The target was a Knr4/Smi1-like domain-containing protein from Actinomycetes.

Target sequence: MSFMSELTEPLVRQGLVAPEDLVGCTVEEIETLKESQGVTTLPARYREFLEQGGRTPYWLAHLGEWHYEWLLEAKNIAREIVEDHGDDFAPYADAFIFQTHQGYMFLYFRAADLSQLDPHVWTYTQGRPAKGSDQPFTQWLGDLAAYLPHAIRLRRDLGPR

Starting minibinder sequence: MYFDFDNKEDLDELLMKGIEALAEGRVDGDREDKEDFLEGVERLIEYAKDEDDKEFVEDIREAVKEMI

Co-folded model of the target and the binder:
Amino acid sequence: MSFMSELTEPLVRQGLVAPEDLVGCTVEEIETLKESQGVTTLPARYREFLEQGGRTPYWLAHLGEWHYEWLLEAKNIAREIVEDHGDDFAPYADAFIFQTHQGYMFLYFRAADLSQLDPHVWTYTQGRPAKGSDQPFTQWLGDLAAYLPHAIRLRRDLGPR
Amino acid sequence: MYFDFDNKEDLDELLMKGIEALAEGRVDGDREDKEDFLEGVERLIEYAKDEDDKEFVEDIREAVKEMI
């Protein structure tokens, strides 16, 4: 069973995610995405995420911007985030940016890590040194999915309909 | 920032920031932003009806307190 099946099947079974919301990128879309950010390889687990539910991933998390059409511009956005703070973009030029946050932060895979199966997530935040997470990408996704049922129930029980 | 539970975006932001605090051990913003976020989490604890969901929110509170 793939990690994506282990991630998503419980959510679908519980009725928390509709199967039709699990929209993947085509091979052509993934190749266009790689070209848009100037990379030749993506981590294998991230590519699996893109193929199986990562085209419009807001079923999992919507706080950051990370849908396919946004990712085509994400390197440009990351450049603005870094340069608006006065930092040098060169360390990130060959990285792959997989999520941005409101013009001050982005999540990425380092250029040196792009050939790994399941690299750690890295974060740039304006005013702070870039930081690598303690966990690889699949565990980062897994934690989001494990917390999601609690968030959905709380939102349902407390928020507007 | 005050989190209005009747505002969908505020509630969604509060919950997703909570998940990020648990998953990555960080909360964005200056001290005032973090204190406002903690206040929102404390209010969530008051309204959580399910014991597992309440424990989830209590875990968020403890994670955020470590970052202030």

All structures and outcomes described here were computed, and none was measured in an experiment.

## Design 1: F5S+F56Y

In the starting binder, which served as the first template, Phe5 lay in a loop against target Leu158, while Phe56 in helix 3 rested on target Tyr147, His150 and Leu154. On a quick pass, F5S+F56Y seemed to hurt predicted binding. No reliable pose emerged, so neither mutation could be singled out, and both were dropped.

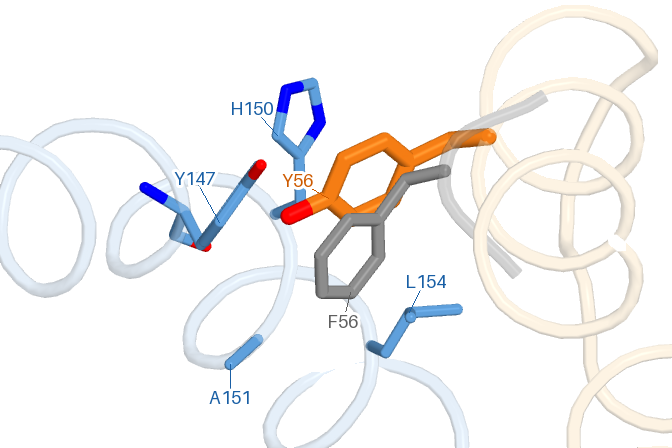
F56Y overlaid on the template pose near target Tyr147, His150 and Leu154, with the old side chain gray, the new one orange and target residues blue. In every panel, a dashed line is a polar contact in that particular model; the text counts only contacts that most of the models share.

## Design 2: E24F+R26L

Glu24 in binder helix 1 hydrogen-bonded to target Trp140, and Arg26 in the following loop touched target Met105. The E24F+R26L variant was predicted to bind worse and was set aside. It could not be placed with confidence, though losing two polar side chains may have mattered.

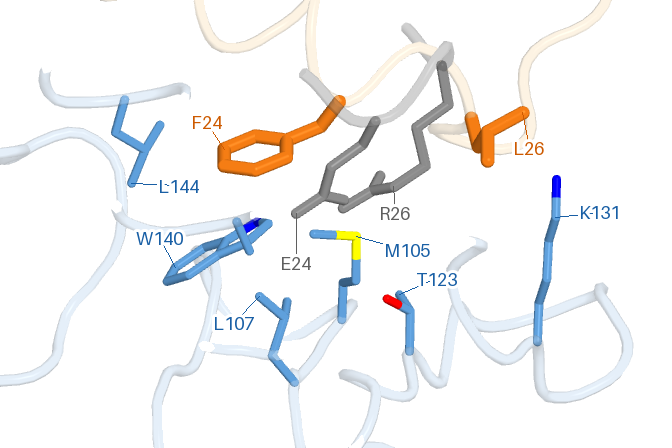
E24F+R26L overlaid on the template pose near target Met105, Leu107 and Trp140.

## Design 3: E24Y

Here the binder's Glu24, the partner of target Trp140, changed alone. Once E24Y was made, the modelled interaction was greatly strengthened. Tyr24 hydrogen-bonded to target Gln99 and nestled against His101, Met105, Leu107 and Trp140. This partly hydrophobic pocket probably preferred a neutral hydrogen-bonding group to a charged one. The design became the template.

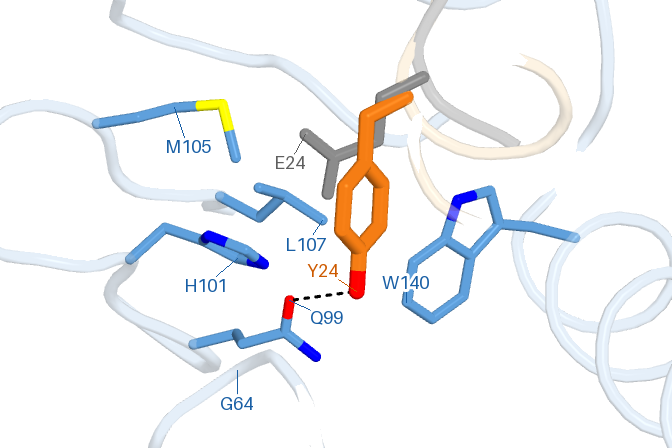
E24Y among target Gln99, His101, Met105, Leu107 and Trp140, with the old binder overlaid on the new pose.

## Design 4: R26V+D52T

Binder Arg26 now lay across target Met105 and Thr125, while Asp52 in helix 3 only grazed target His150. The short version for R26V+D52T was much worse expected binding. Valine may have lacked arginine's reach, but there was no dependable pose to check, and the template stayed.

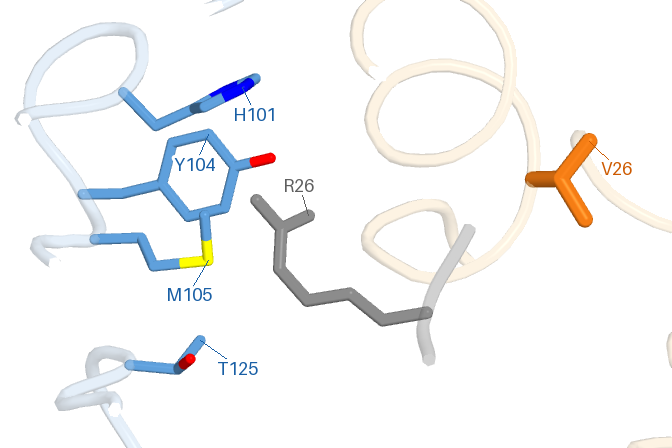
R26V overlaid on the template pose near target Met105 and Thr125.

## Design 5: D53V

Asp53 in binder helix 3 hydrogen-bonded to target His150 and formed a salt bridge with Arg153, despite the target's nearby Asp157. For the D53V variant, predicted affinity fell sharply. Valine touched target His150, Arg153 and Leu154 but made neither polar bond. Those bonds apparently outweighed any repulsion between the aspartates, and Asp53 was kept.

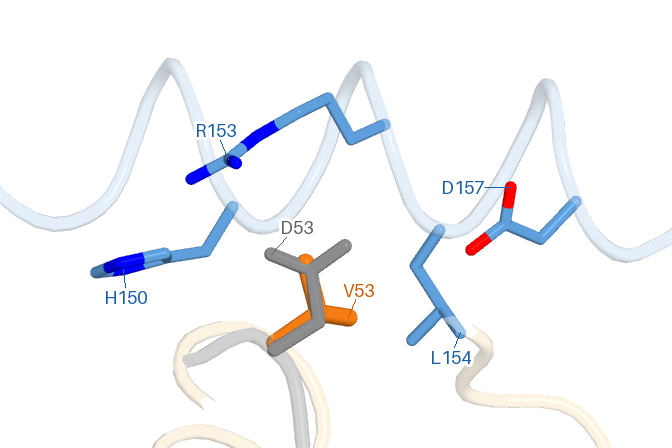
D53V beside target His150, Arg153, Leu154 and Asp157.

## Design 6: A48L

Ala48, in a binder loop, just brushed target Leu154. Against the target, A48L made for a much worse predicted binder and was discarded. The larger side chain may have been hard to accommodate, but without a trustworthy pose the cause remained open.

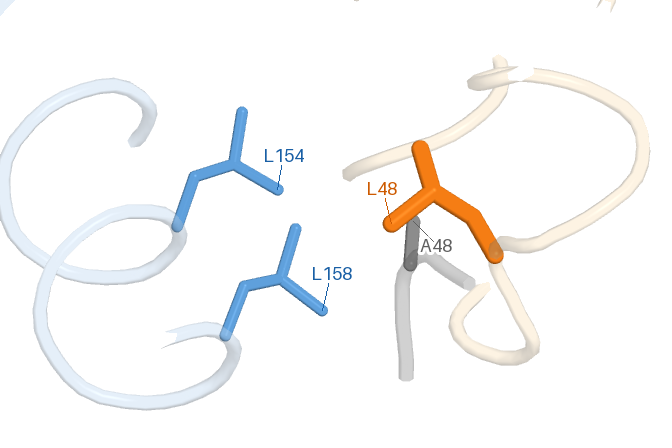
A48L near target Leu154 and Leu158.

## Design 7: A23I+K49R+F56S

Ala23 in binder helix 1 skimmed target Trp140, Leu144 and Tyr147, loop residue Lys49 touched target Asp157, and Phe56 covered target Tyr147, His150 and Leu154. At a glance, A23I+K49R+F56S seemed to hurt predicted binding badly. The pose was uncertain. Losing the aromatic ring was a plausible cause, though not an isolated one, and the template stood.

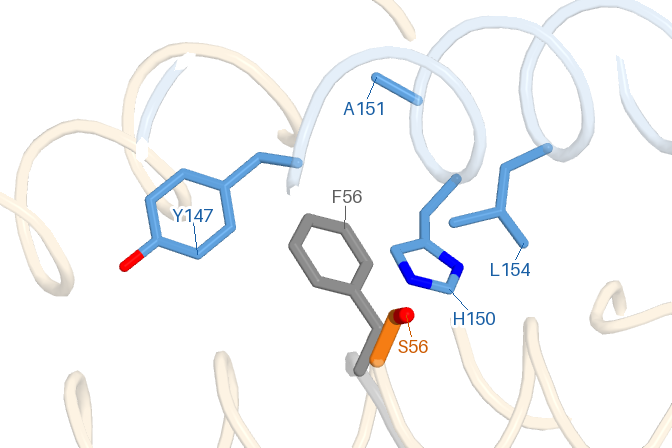
F56S overlaid on the template pose near target Tyr147, His150 and Leu154.

## Design 8: F5L+D12F

Binder Phe5 leaned on target Leu158, and Asp12 in helix 1 formed a salt bridge with target Arg155. The F5L+D12F variant, as modelled, bound far worse and was not kept. Leu5 scarcely reached Leu158, while Phe12 lay against Arg155 without pairing its charge. The lost salt bridge may have contributed.

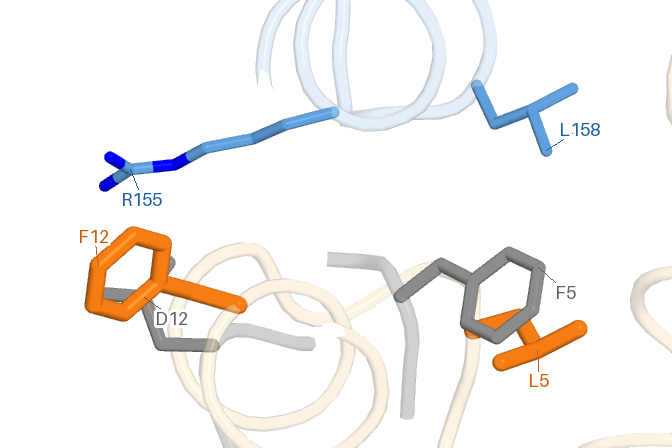
F5L+D12F beside target Arg155 and Leu158.

## Design 9: R26S+A48L+D53K

In the template, Arg26 contacted target Met105 and Thr125, Ala48 grazed target Leu154, and Asp53 bonded to target His150 and Arg153. With R26S+A48L+D53K in place, the computed interaction was severely undermined. Leu48 reached target Leu154 and Leu158, and Lys53 paired with target Asp157, but Ser26 made almost no contact. The gains apparently could not replace what Arg26 and Asp53 had supplied, and all three mutations were dropped.

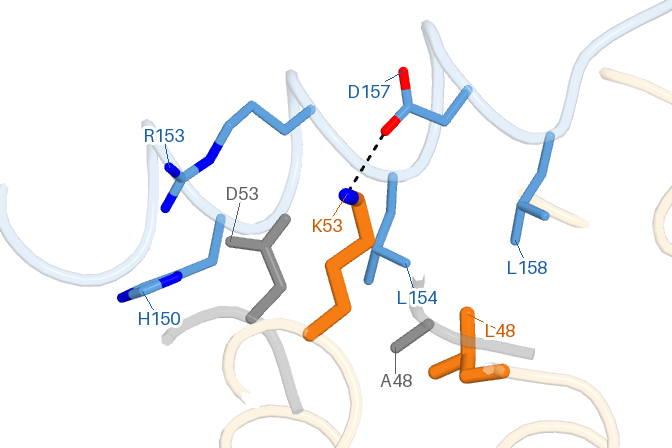
A48L+D53K near target His150, Arg153, Leu154, Asp157 and Leu158.

## Design 10: F5L+Y24N+R26P

Binder Phe5 touched target Leu158, Tyr24 filled the pocket by target Gln99 and Trp140, and Arg26 lay on target Met105 and Thr125. In short, F5L+Y24N+R26P gave better predicted binding, and it became the template.

Asn24 hydrogen-bonded to target Trp140 and still touched Met105 and Leu107, while Leu5 and Pro26 made only glancing contacts. Binder Glu20 gained a hydrogen bond to target Tyr104, and binder Asp28 a salt bridge with target Arg128. These polar links may explain the gain, though no single mutation could be credited.

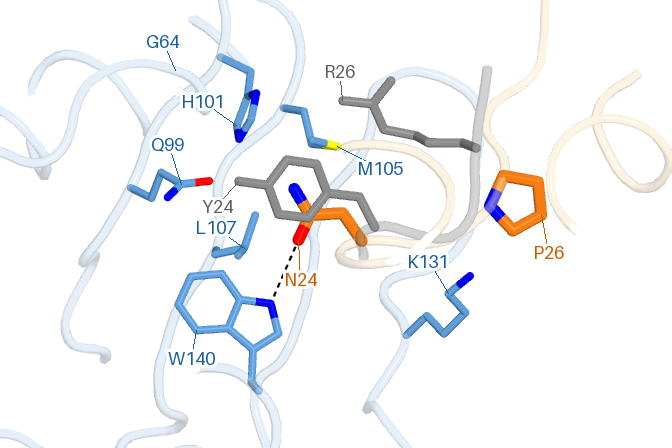
Y24N+R26P near target Gln99, Met105, Leu107, Lys131 and Trp140.

## Design 11: E20L+K49R+D53S

Glu20 in binder helix 1 hydrogen-bonded to target His101 and Tyr104, Lys49 met target Asp157, and Asp53 held target His150 and Arg153. For E20L+K49R+D53S, computed affinity dropped steeply, leaving the template unchanged. Leu20 touched target Leu63 and His101, and Arg49 made a backbone hydrogen bond with Asp157. However, the polar bonds of both acidic residues were gone, probably at a greater cost.

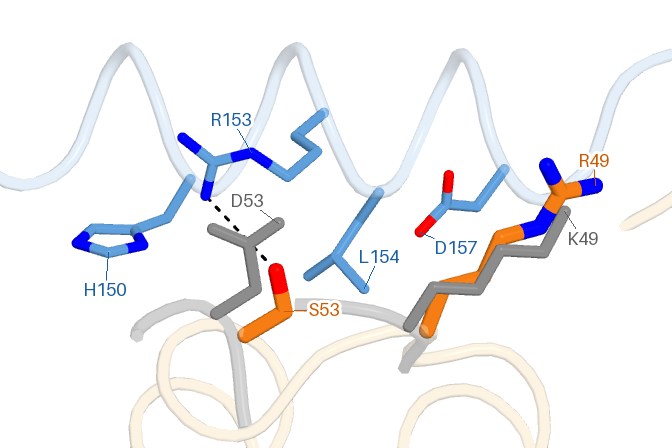
K49R+D53S beside target His150, Arg153, Leu154 and Asp157.

## Design 12: A48T

Binder Ala48 still sat at the edge of target Leu154. A48T made for an essentially unchanged binder in the prediction. Thr48 made fuller contact with Leu154, but binder Lys49 lost touch with target Asp157, perhaps an even trade. Alanine was retained.

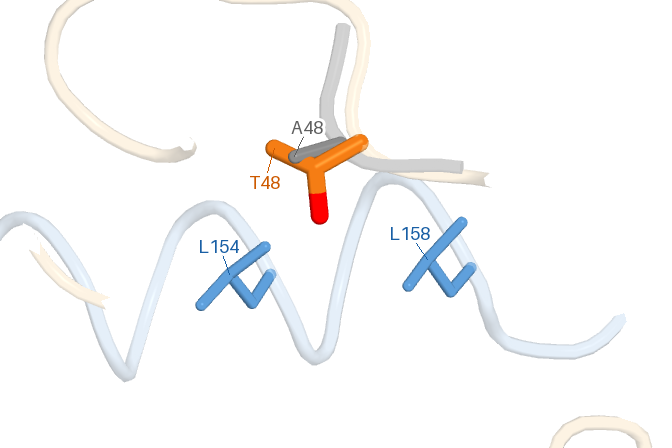
A48T near target Leu154 and Leu158.

## Design 13: P26E+Y47K

Binder Pro26 lightly touched target Arg128 and Lys131, and Tyr47 in helix 2 hardly reached target Leu158. On a quick look, P26E+Y47K seemed to help predicted binding. Glu26 lay along target Met105 and Thr125 and took over the Arg128 salt bridge from binder Asp28, which now engaged target Tyr104. Lys47 settled against Leu158. Combining packing with charge pairing probably helped, though the two mutations were not separated. Both entered the template.

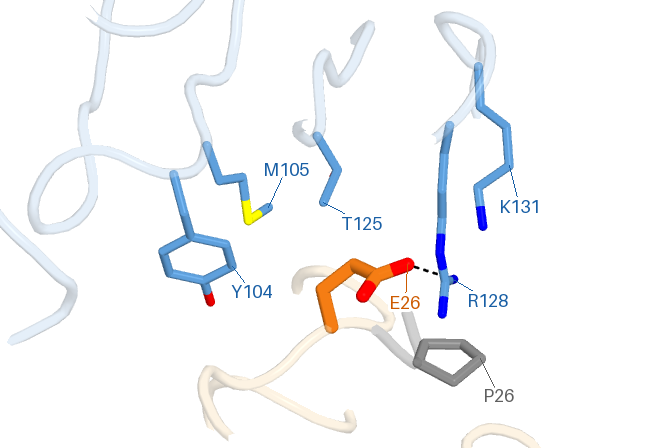
P26E among target Tyr104, Met105, Thr125 and Arg128.

## Design 14: N7L+F56Y

Asn7, in a binder loop, brushed target Pro160, and Phe56 remained on target Tyr147, His150 and Leu154. The N7L+F56Y variant was expected to bind far worse and was dropped. No convincing pose was found. This second setback involving F56Y suggested, without proving, that the site disfavored an added hydroxyl.

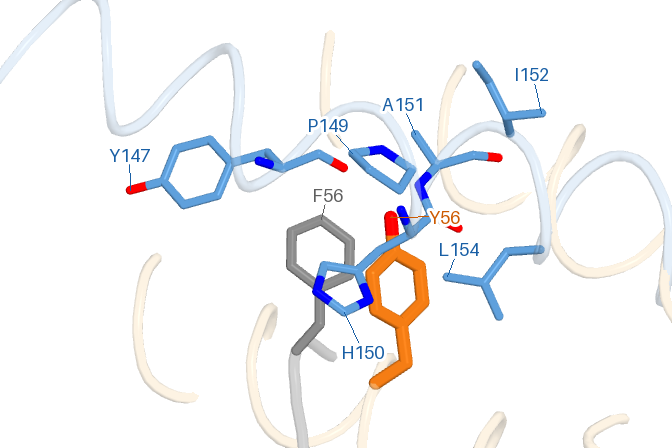
F56Y overlaid on the template pose near target Tyr147, His150, Ala151 and Leu154.

## Design 15: E26L

Binder Glu26 touched target Met105 and Thr125 and paired with Arg128. Once E26L was made, the predicted interaction was greatly weakened. Although the pose was unresolved, this single mutation suggested that hydrophobic bulk could not stand in for the salt bridge. Glu26 stayed.

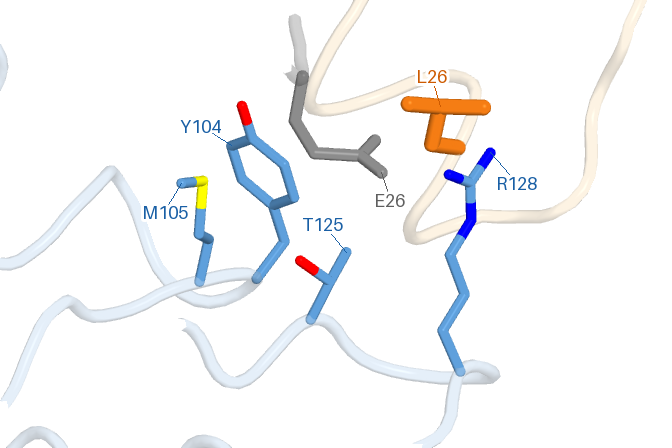
E26L overlaid on the template pose near target Met105, Thr125 and Arg128.

## Design 16: D12T+V27F+K47F

Binder Asp12 paired with target Arg155, loop residue Val27 grazed target Tyr104, and Lys47 rested on target Leu158. The upshot for D12T+V27F+K47F was little change in expected binding, so the template stood. Thr12 touched Arg155 without a salt bridge, Phe27 made a backbone hydrogen bond with target Arg128, and Phe47 kept the Leu158 contact. Either the bridge was dispensable or new contacts offset its loss.

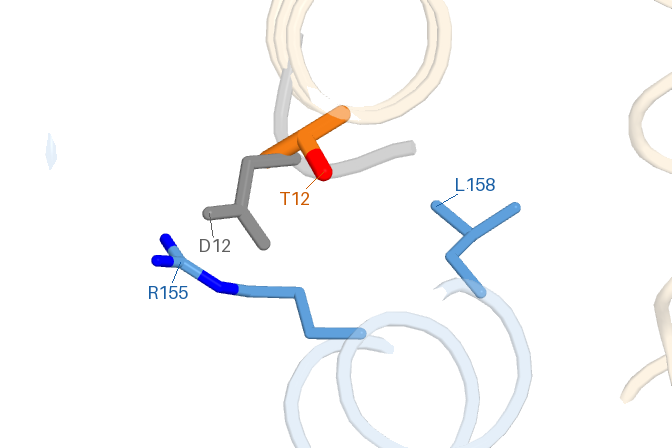
D12T near target Arg155 and Leu158.

## Design 17: D12Y+K47F

The template again offered Asp12 to target Arg155 and Lys47 to target Leu158. D12Y+K47F made for a far worse predicted binder, with no reliable pose, and was not kept. Since K47F had been tolerated in design 16, and D12F had accompanied another large loss, an aromatic ring at binder position 12 was the likelier problem.

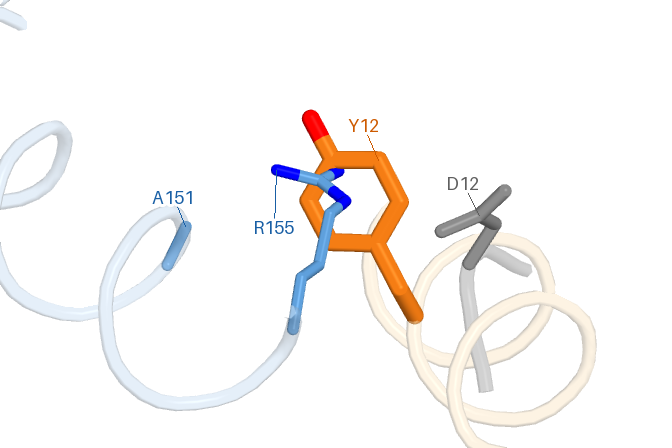
D12Y overlaid on the template pose near target Ala151 and Arg155.

## The final design and the target's preferences

Design 13 was the best overall, with far better predicted binding than the start, from which it differed by F5L+E24N+R26E+Y47K.

Final sequence: MYFDLDNKEDLDELLMKGIEALANGEVDGDREDKEDFLEGVERLIEKAKDEDDKEFVEDIREAVKEMI

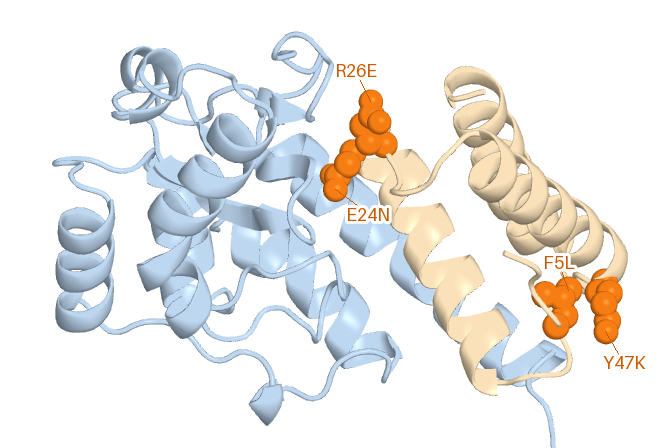
The final complex, with the target pale blue, the binder pale orange and side chains that differ from the start as orange spheres.

The predictions favored a hydrophobic binder face, built from Leu11, Leu15, Ile19, Leu22 and Phe56, against target Tyr147, Leu154 and Leu158. Acidic binder residues surrounded it: Asp53 at target His150 and Arg153, Glu26 at target Arg128, Glu20 by target His101 and, less strictly, Asp12 at target Arg155. Binder position 24 did best with a neutral hydrogen-bonding side chain, tyrosine or asparagine, in the pocket around target Gln99 and Trp140. Lysine at binder position 47 sat comfortably on target Leu158.

The predictions disfavored hydrophobic replacements for the binder's Glu26 and Asp53, and leucine at position 48, where alanine or threonine fitted. Less certainly, because the evidence came from combined mutations, they also argued against aromatic rings at position 12 and against replacing Phe56 with serine or tyrosine.